# Editing a minibinder against a gamma-butyrobetaine hydroxylase-like domain

An arginine stands out on the target's surface, meeting both a helix and strands of the starting 66-residue minibinder. The target is a gamma-butyrobetaine hydroxylase-like N-terminal domain-containing protein from Hyphomicrobiales.

Target sequence: MTDISAVESATGRHHAWPTELRLSADRRRLTVSFDDGHIFALDAEYLRVESPSAEVQGHSPSERKFVGGKKDVQLIGIDRVGHYAVRLTFDDMHSSGIYSWDYLYELGRDHDATWTRYLDGLAAAGASRERPGR

Starting binder: GPIRYRRRVRPDGVPYVVVEAEMSDAAAREAVRALGESEYGPDPRLIPLPDGRWRVIVELPPEAVQ

Co-folded model of the target and the binder:
Amino acid sequence: MTDISAVESATGRHHAWPTELRLSADRRRLTVSFDDGHIFALDAEYLRVESPSAEVQGHSPSERKFVGGKKDVQLIGIDRVGHYAVRLTFDDMHSSGIYSWDYLYELGRDHDATWTRYLDGLAAAGASRERPGR
Amino acid sequence: GPIRYRRRVRPDGVPYVVVEAEMSDAAAREAVRALGESEYGPDPRLIPLPDGRWRVIVELPPEAVQ
């Protein structure tokens, strides 16, 4: 066994591993349970607008796009990518985001701050959470 | 993997069946898609296995399981 505990102590990293992913019947909420006891309910909209894909995140933090119109998006696909991540597919056909277990944890842990930053960015861009024509 | 069925009763006395199986990523994707179209539309639970497969768990009313 690789000495994971010693590495984690030396680097300060936490290896919280998912024990379960639960997708709501309406496909608008993904609940991720971690082996440290945390349970995070992540809205599909939140996952979509915080997609780690280059389309959303850009080349640097200042290039990050604040994508609007995703209030009603549904999560329609979850596929394994290696041992540490999933690809999430949304009904707007966005499927380029690969969400590591660590990233899902960070999204859950930092939800309030991250969501506030998104809403501020959306407002500054003159965009709305609502789809056009609705 | 083999499909397993377990009868359970909720705290309010309502019976249900736990249906679970281990399956490939592709099979799990199809299972999740099909469940989203089901009249009984349960919330699928997905446990990632070390070998890259999923354990898929759903709770269904007894009438949904022959």

That arginine is R80. Nearby, binder strand 3 pairs with the target strand carrying L21 and L23. Each variant is compared with the working design, the best so far. All structures and outcomes are computed rather than measured, with changes in binding read from how a structure predictor scores each interface.

## 1. L46A

Problem: Binder L46, in strand 3, pairs backbones with target L21 and packs against it. What happens with alanine here?

Solution: L46A is predicted to be severely damaging. The binder can no longer be placed reliably, which suggests that the strand pairing needs support from a larger side chain.

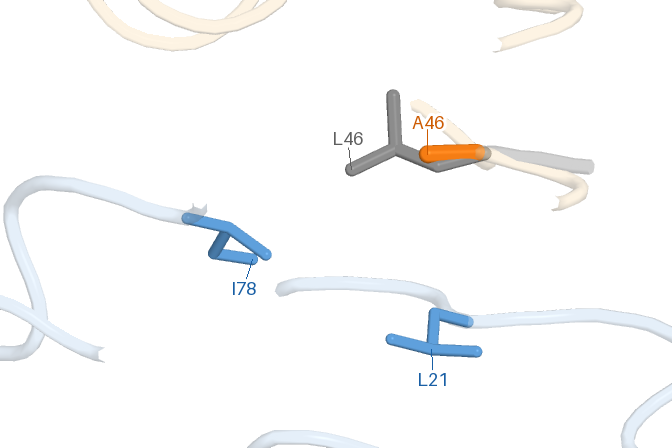
L46A is shown with the old side chain in gray, the new one in orange, and target L21 and I78 in blue. Only one of the repeated predictions is pictured each time, with dashes for its possible hydrogen bonds; the text follows the consensus of the predictions, so the two can differ.

## 2. G41Q

Problem: Binder G41, in a loop, only grazes target A25. How does glutamine compare?

Solution: G41Q is far superior by the score and joins the working design. Glutamine also just grazes A25, so its contacts do not explain the gain. Replacing flexible glycine may steady the loop leading into strand 3.

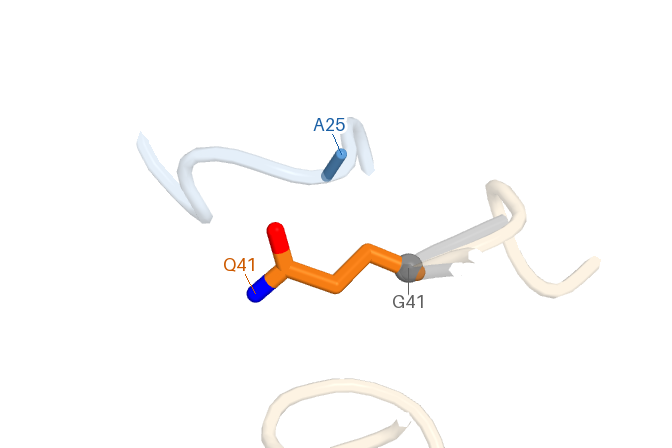
G41Q is shown beside target A25.

## 3. D25I

Problem: Binder D25, in helix 1, rests against target D79 and R80 and hydrogen-bonds to the R80 backbone. Given the like charge on D79, what does neutral isoleucine do?

Solution: The edit is predicted to be very harmful. No dependable binding arrangement emerges. Losing the hydrogen bond probably outweighs any relief from repulsion.

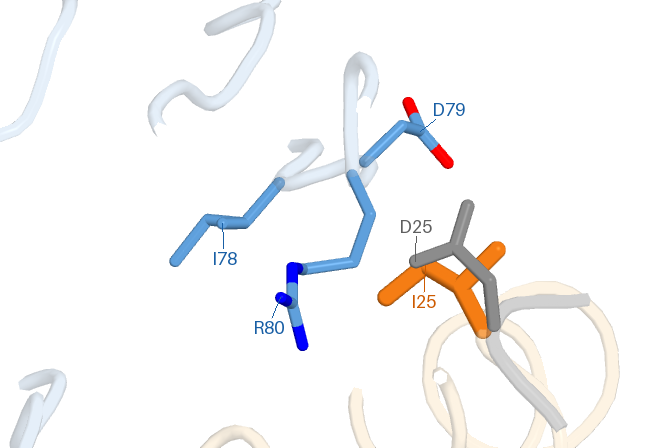
D25I is overlaid on the working design's pose, with target I78, D79 and R80.

## 4. L49A

Problem: Binder L49, in strand 3, hydrogen-bonds to target R80 through its own backbone. Does trimming it to alanine matter?

Solution: By the score, L49A is inferior. The hydrogen bond survives, leaving the decline unexplained by contacts. Leucine may help shape this end of the strand.

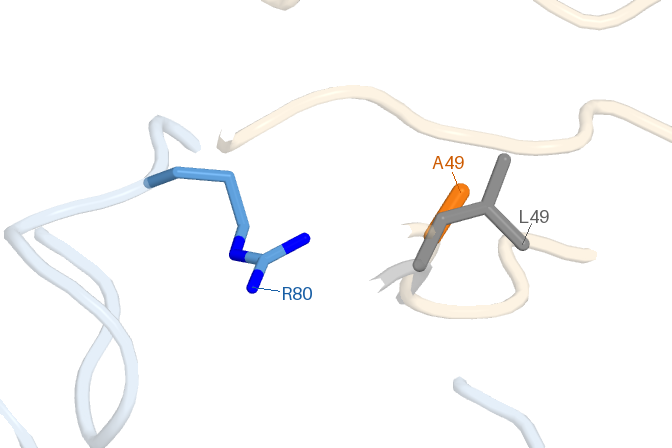
L49A appears with target R80.

## 5. P44Y

Problem: Binder P44, in strand 3, pairs backbones with target L23 and lies against L23 and R27. How does tyrosine fare?

Solution: P44Y is predicted to be highly damaging. Tyrosine keeps the pairing and hydrogen-bonds to R27 but loses the packing, while binder R45 comes near the like charge of target R22. The ring may be too bulky here.

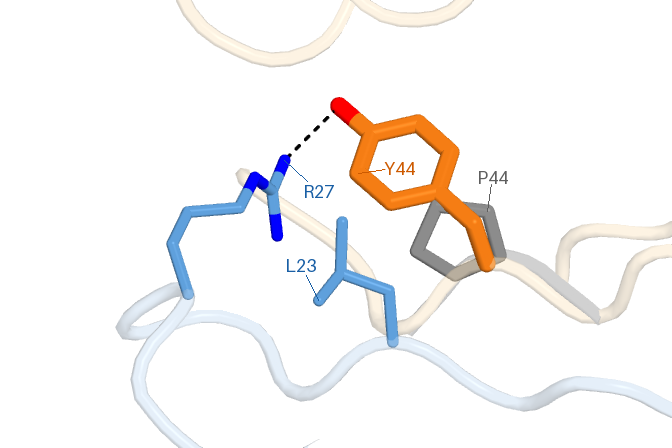
P44Y is drawn with target L23 and R27.

## 6. L46H

Problem: Binder L46 offers target L21 a backbone partner and a nonpolar side chain. What follows from substituting histidine?

Solution: The variant is inferior by the score. Histidine retains both contacts and adds a hydrogen bond to the L21 backbone. Elsewhere, binder R29 gains contact with target G77, and binder P48 loses target W101. Histidine probably supplies bulk that alanine lacks, but suits this nonpolar spot less well than leucine.

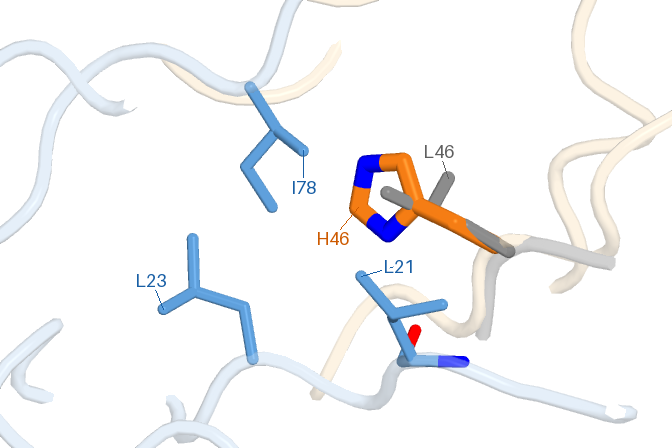
L46H is shown among target L21, L23 and I78.

## 7. R45K

Problem: Binder R45, in strand 3, lies across target E20 and R22, forming a salt bridge with E20. What does lysine, also positive, do in its place?

Solution: R45K is predicted to be very harmful. The binder's placement becomes uncertain. Charge alone seems insufficient, and arginine's reach and flat guanidinium group may both matter.

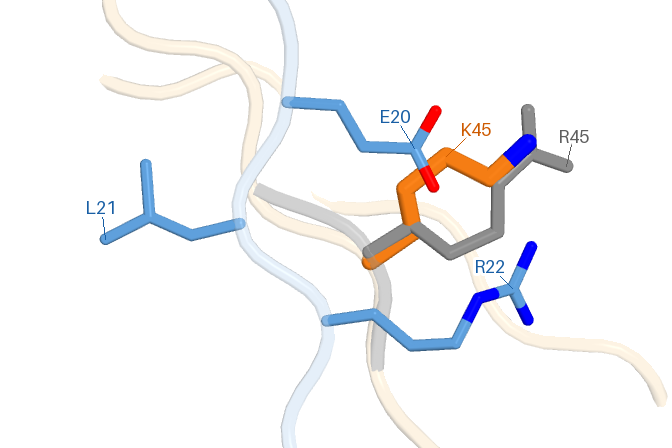
R45K appears with target E20, L21 and R22.

## 8. D43T

Problem: In the working design, binder loop residue D43 touches target R22 and S24, forms a salt bridge with R22 and hydrogen-bonds to the A25 backbone. How does threonine compare?

Solution: It is far inferior by the score. Threonine touches all of these residues but makes neither polar bond. Binder V32 also loses its bond to target R27, and binder P44 its hold on target L23. Aspartate likely anchors the start of the strand pairing.

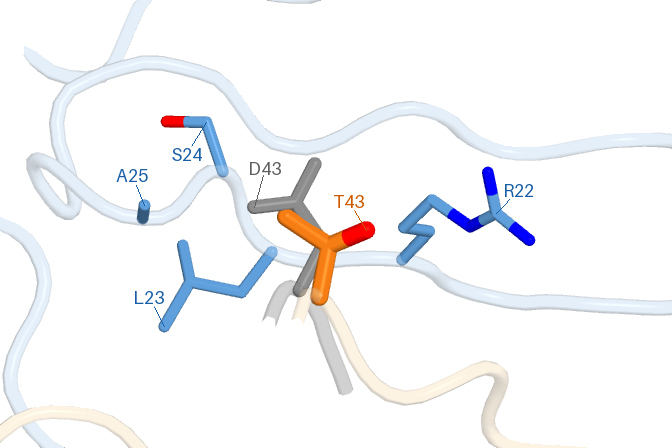
D43T is drawn with target R22, L23, S24 and A25.

## 9. V32A

Problem: The backbone of binder V32, in helix 1, hydrogen-bonds to target R27. What is the effect of alanine?

Solution: V32A is predicted to be severely damaging. The complex has no reliable modelled arrangement. Alanine has the same backbone groups, so valine's side chain may be what keeps the helix positioned.

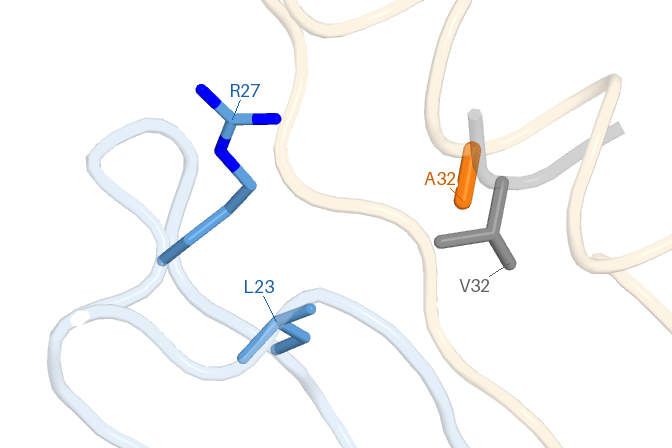
V32A is shown with target L23 and R27.

## 10. R45Y

Problem: Binder R45 spans target E20 and R22 and pairs its charge with E20. What happens with a flat, uncharged tyrosine?

Solution: By the score, R45Y is greatly inferior. As with lysine, the binder cannot be placed with confidence. A flat group without positive charge is apparently also insufficient.

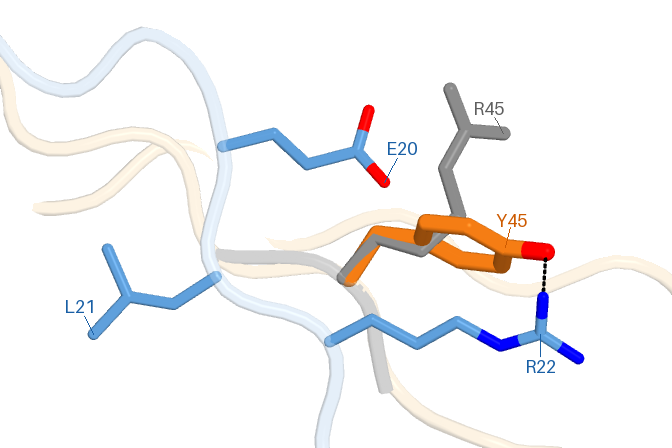
R45Y appears beside target E20, L21 and R22.

## 11. R53K

Problem: Binder R53, in strand 4, uses its backbone to hydrogen-bond to target R80. Does lysine change anything?

Solution: R53K is predicted to be advantageous and is carried forward with G41Q. The same bond remains, so the contacts offer no explanation. Any benefit may be indirect, acting through the binder's own fold.

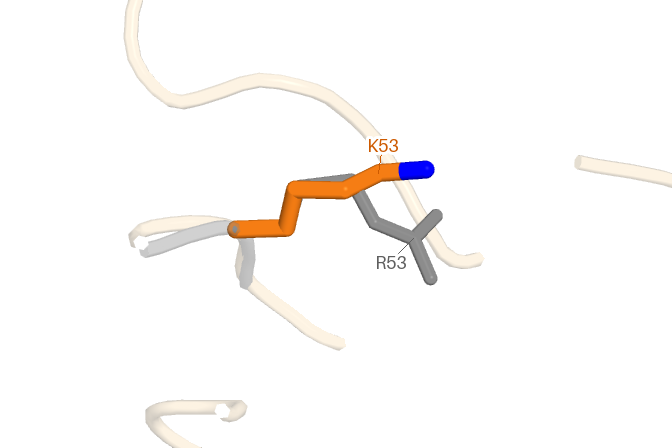
R53K is shown with no target residue near enough to draw.

## 12. R29Q

Problem: Binder R29, in helix 1, rests on target G77 and D79 and forms a salt bridge with D79. How does glutamine fare?

Solution: This edit is predicted to be highly harmful. Glutamine only brushes G77 and D79, and binder R45 nears positive target R22. The lost salt bridge and packing probably loosen the helix's hold.

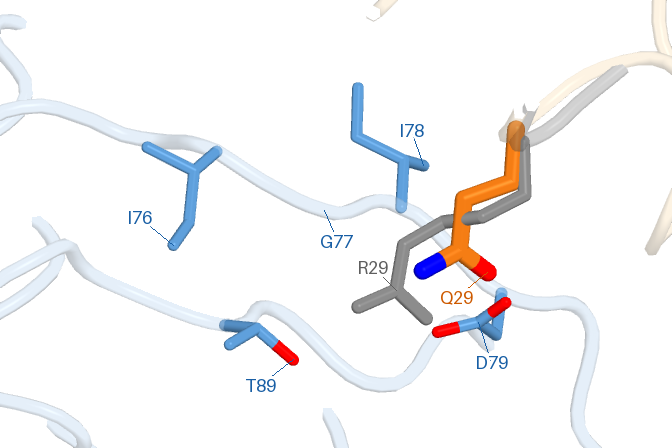
R29Q is drawn with target I76, G77, I78, D79 and T89.

## 13. D25R

Problem: Binder D25 bonds to the backbone of target R80 while sitting beside negative D79. What does reversing its charge with arginine do?

Solution: D25R is far inferior by the score. No trustworthy placement is found. Although arginine could attract D79, it is probably ill suited to replace a short hydrogen-bond acceptor facing the backbone.

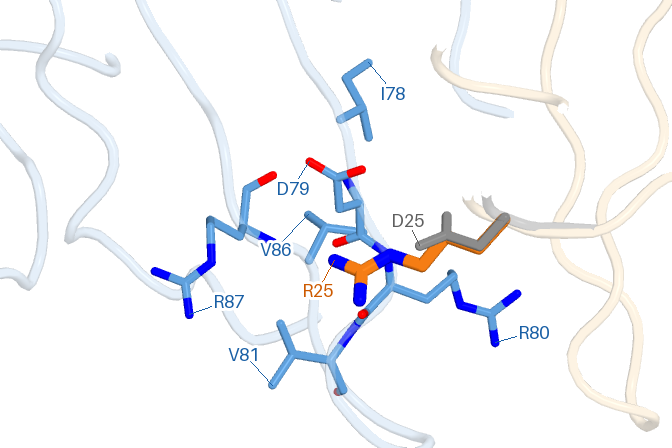
D25R is overlaid on the working design's pose, with target residues including D79, R80 and R87.

## 14. R45T

Problem: Binder R45 reaches target R22 as well as its salt-bridge partner E20. What happens with threonine, a short residue common in strands?

Solution: R45T is predicted to be very damaging. Threonine still touches E20 but loses the salt bridge and the R22 contact, and binder P44 parts from target R27. Together with lysine and tyrosine, this suggests a need for arginine's combined charge, length and shape.

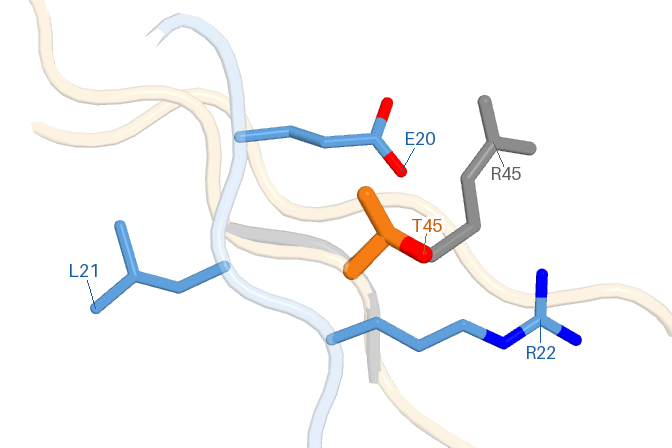
R45T is shown with target E20, L21 and R22.

## 15. D25E

Problem: Binder D25 lies against target D79 and R80, bonding to the R80 backbone. How does glutamate, one carbon longer, compare?

Solution: By the score, glutamate is far inferior. It makes the same contacts, so these do not account for the drop. Aspartate's shorter reach may allow the hydrogen bond with less strain.

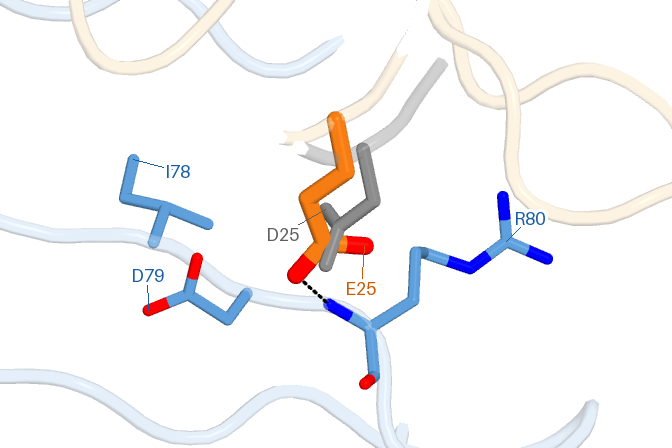
D25E appears with target I78, D79 and R80.

## 16. P44F

Problem: Binder P44 pairs with the backbone of target L23 and touches L23 and R27. What does phenylalanine, which lacks tyrosine's hydroxyl, do here?

Solution: P44F is predicted to be harmful. The pairing and R27 contact persist, but packing against L23 goes. Binder R29 also stops packing against target D79, and binder R45 approaches target R22. Aromatic bulk again seems a poor fit.

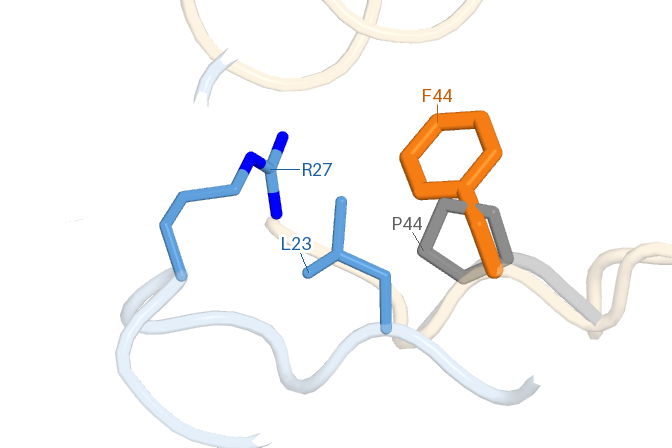
P44F is drawn beside target L23 and R27.

## 17. P44V

Problem: Binder P44 sits against target L23 and R27, with its backbone bonded to that of L23. What is the effect of valine?

Solution: P44V is predicted to be helpful and enters the working design. Valine keeps only the backbone pairing, and binder R45 again nears target R22, so neither lost packing nor that repulsion alone explains the aromatic results. A compact, beta-branched residue probably suits the strand better than proline or a large ring.

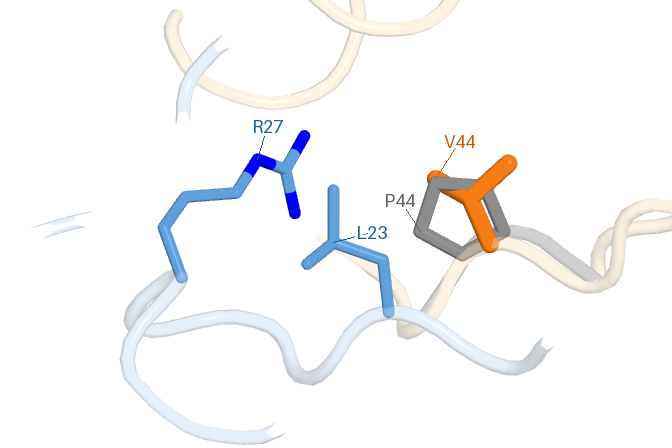
P44V is shown with target L23 and R27.

## 18. Q41K

Problem: Binder loop residue Q41 makes only glancing contact with target A25. Does a positive lysine alter the picture?

Solution: Q41K is predicted to be tolerated, scoring about the same, and the working design keeps glutamine. Lysine likewise just brushes A25. Replacing glycine may matter more than which of these side chains does it.

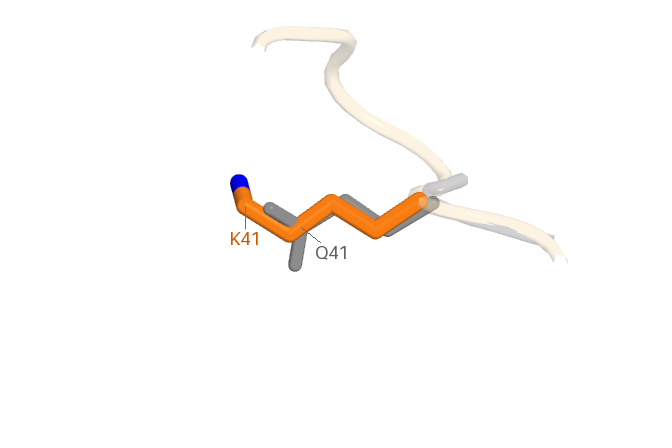
Q41K is shown with no target residue close enough to include.

## What the target wants from a binder

The best design overall is G41Q/P44V/R53K, far superior to the start by the score and with a confidently predicted interface.

Final binder: GPIRYRRRVRPDGVPYVVVEAEMSDAAAREAVRALGESEYQPDVRLIPLPDGKWRVIVELPPEAVQ

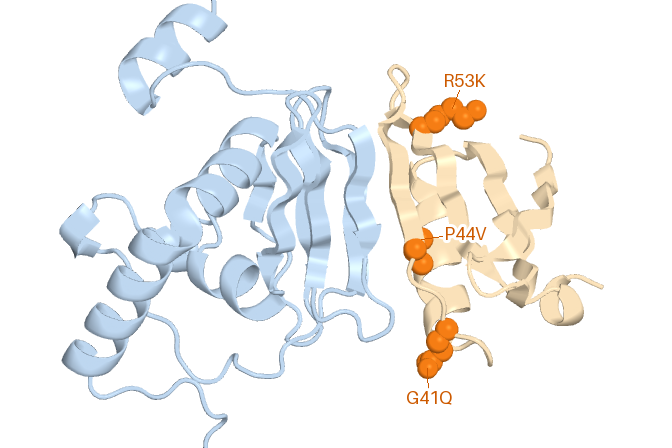
The whole final complex is shown with the target in pale blue, the binder in pale orange and side chains that differ from the start as orange spheres.

The predictions favor a binder strand whose positions 44 and 46 pair with the backbones of target L23 and L21. They prefer compact valine at 44, nonpolar leucine at 46, and complementary charges alongside: aspartate at 43 for target R22 and arginine at 45 for target E20.

On the binder helix, they favor short aspartate at 25 for the backbone of target R80, arginine at 29 for target D79, and valine at 32, near target R27. Binder W54 packs against target L21, I78, R80 and V86, although no variant tests it. Leucine at 49, lysine at 53 and glutamine or lysine at 41 are preferred for reasons their own contacts do not reveal.

The predictions disfavor glycine at binder position 41, aromatic rings at 44, alanine at 32, 46 or 49, and removal of the salt bridges. They also caution against assuming that equal charge makes residues interchangeable, since both D25E and R45K are predicted to be very damaging.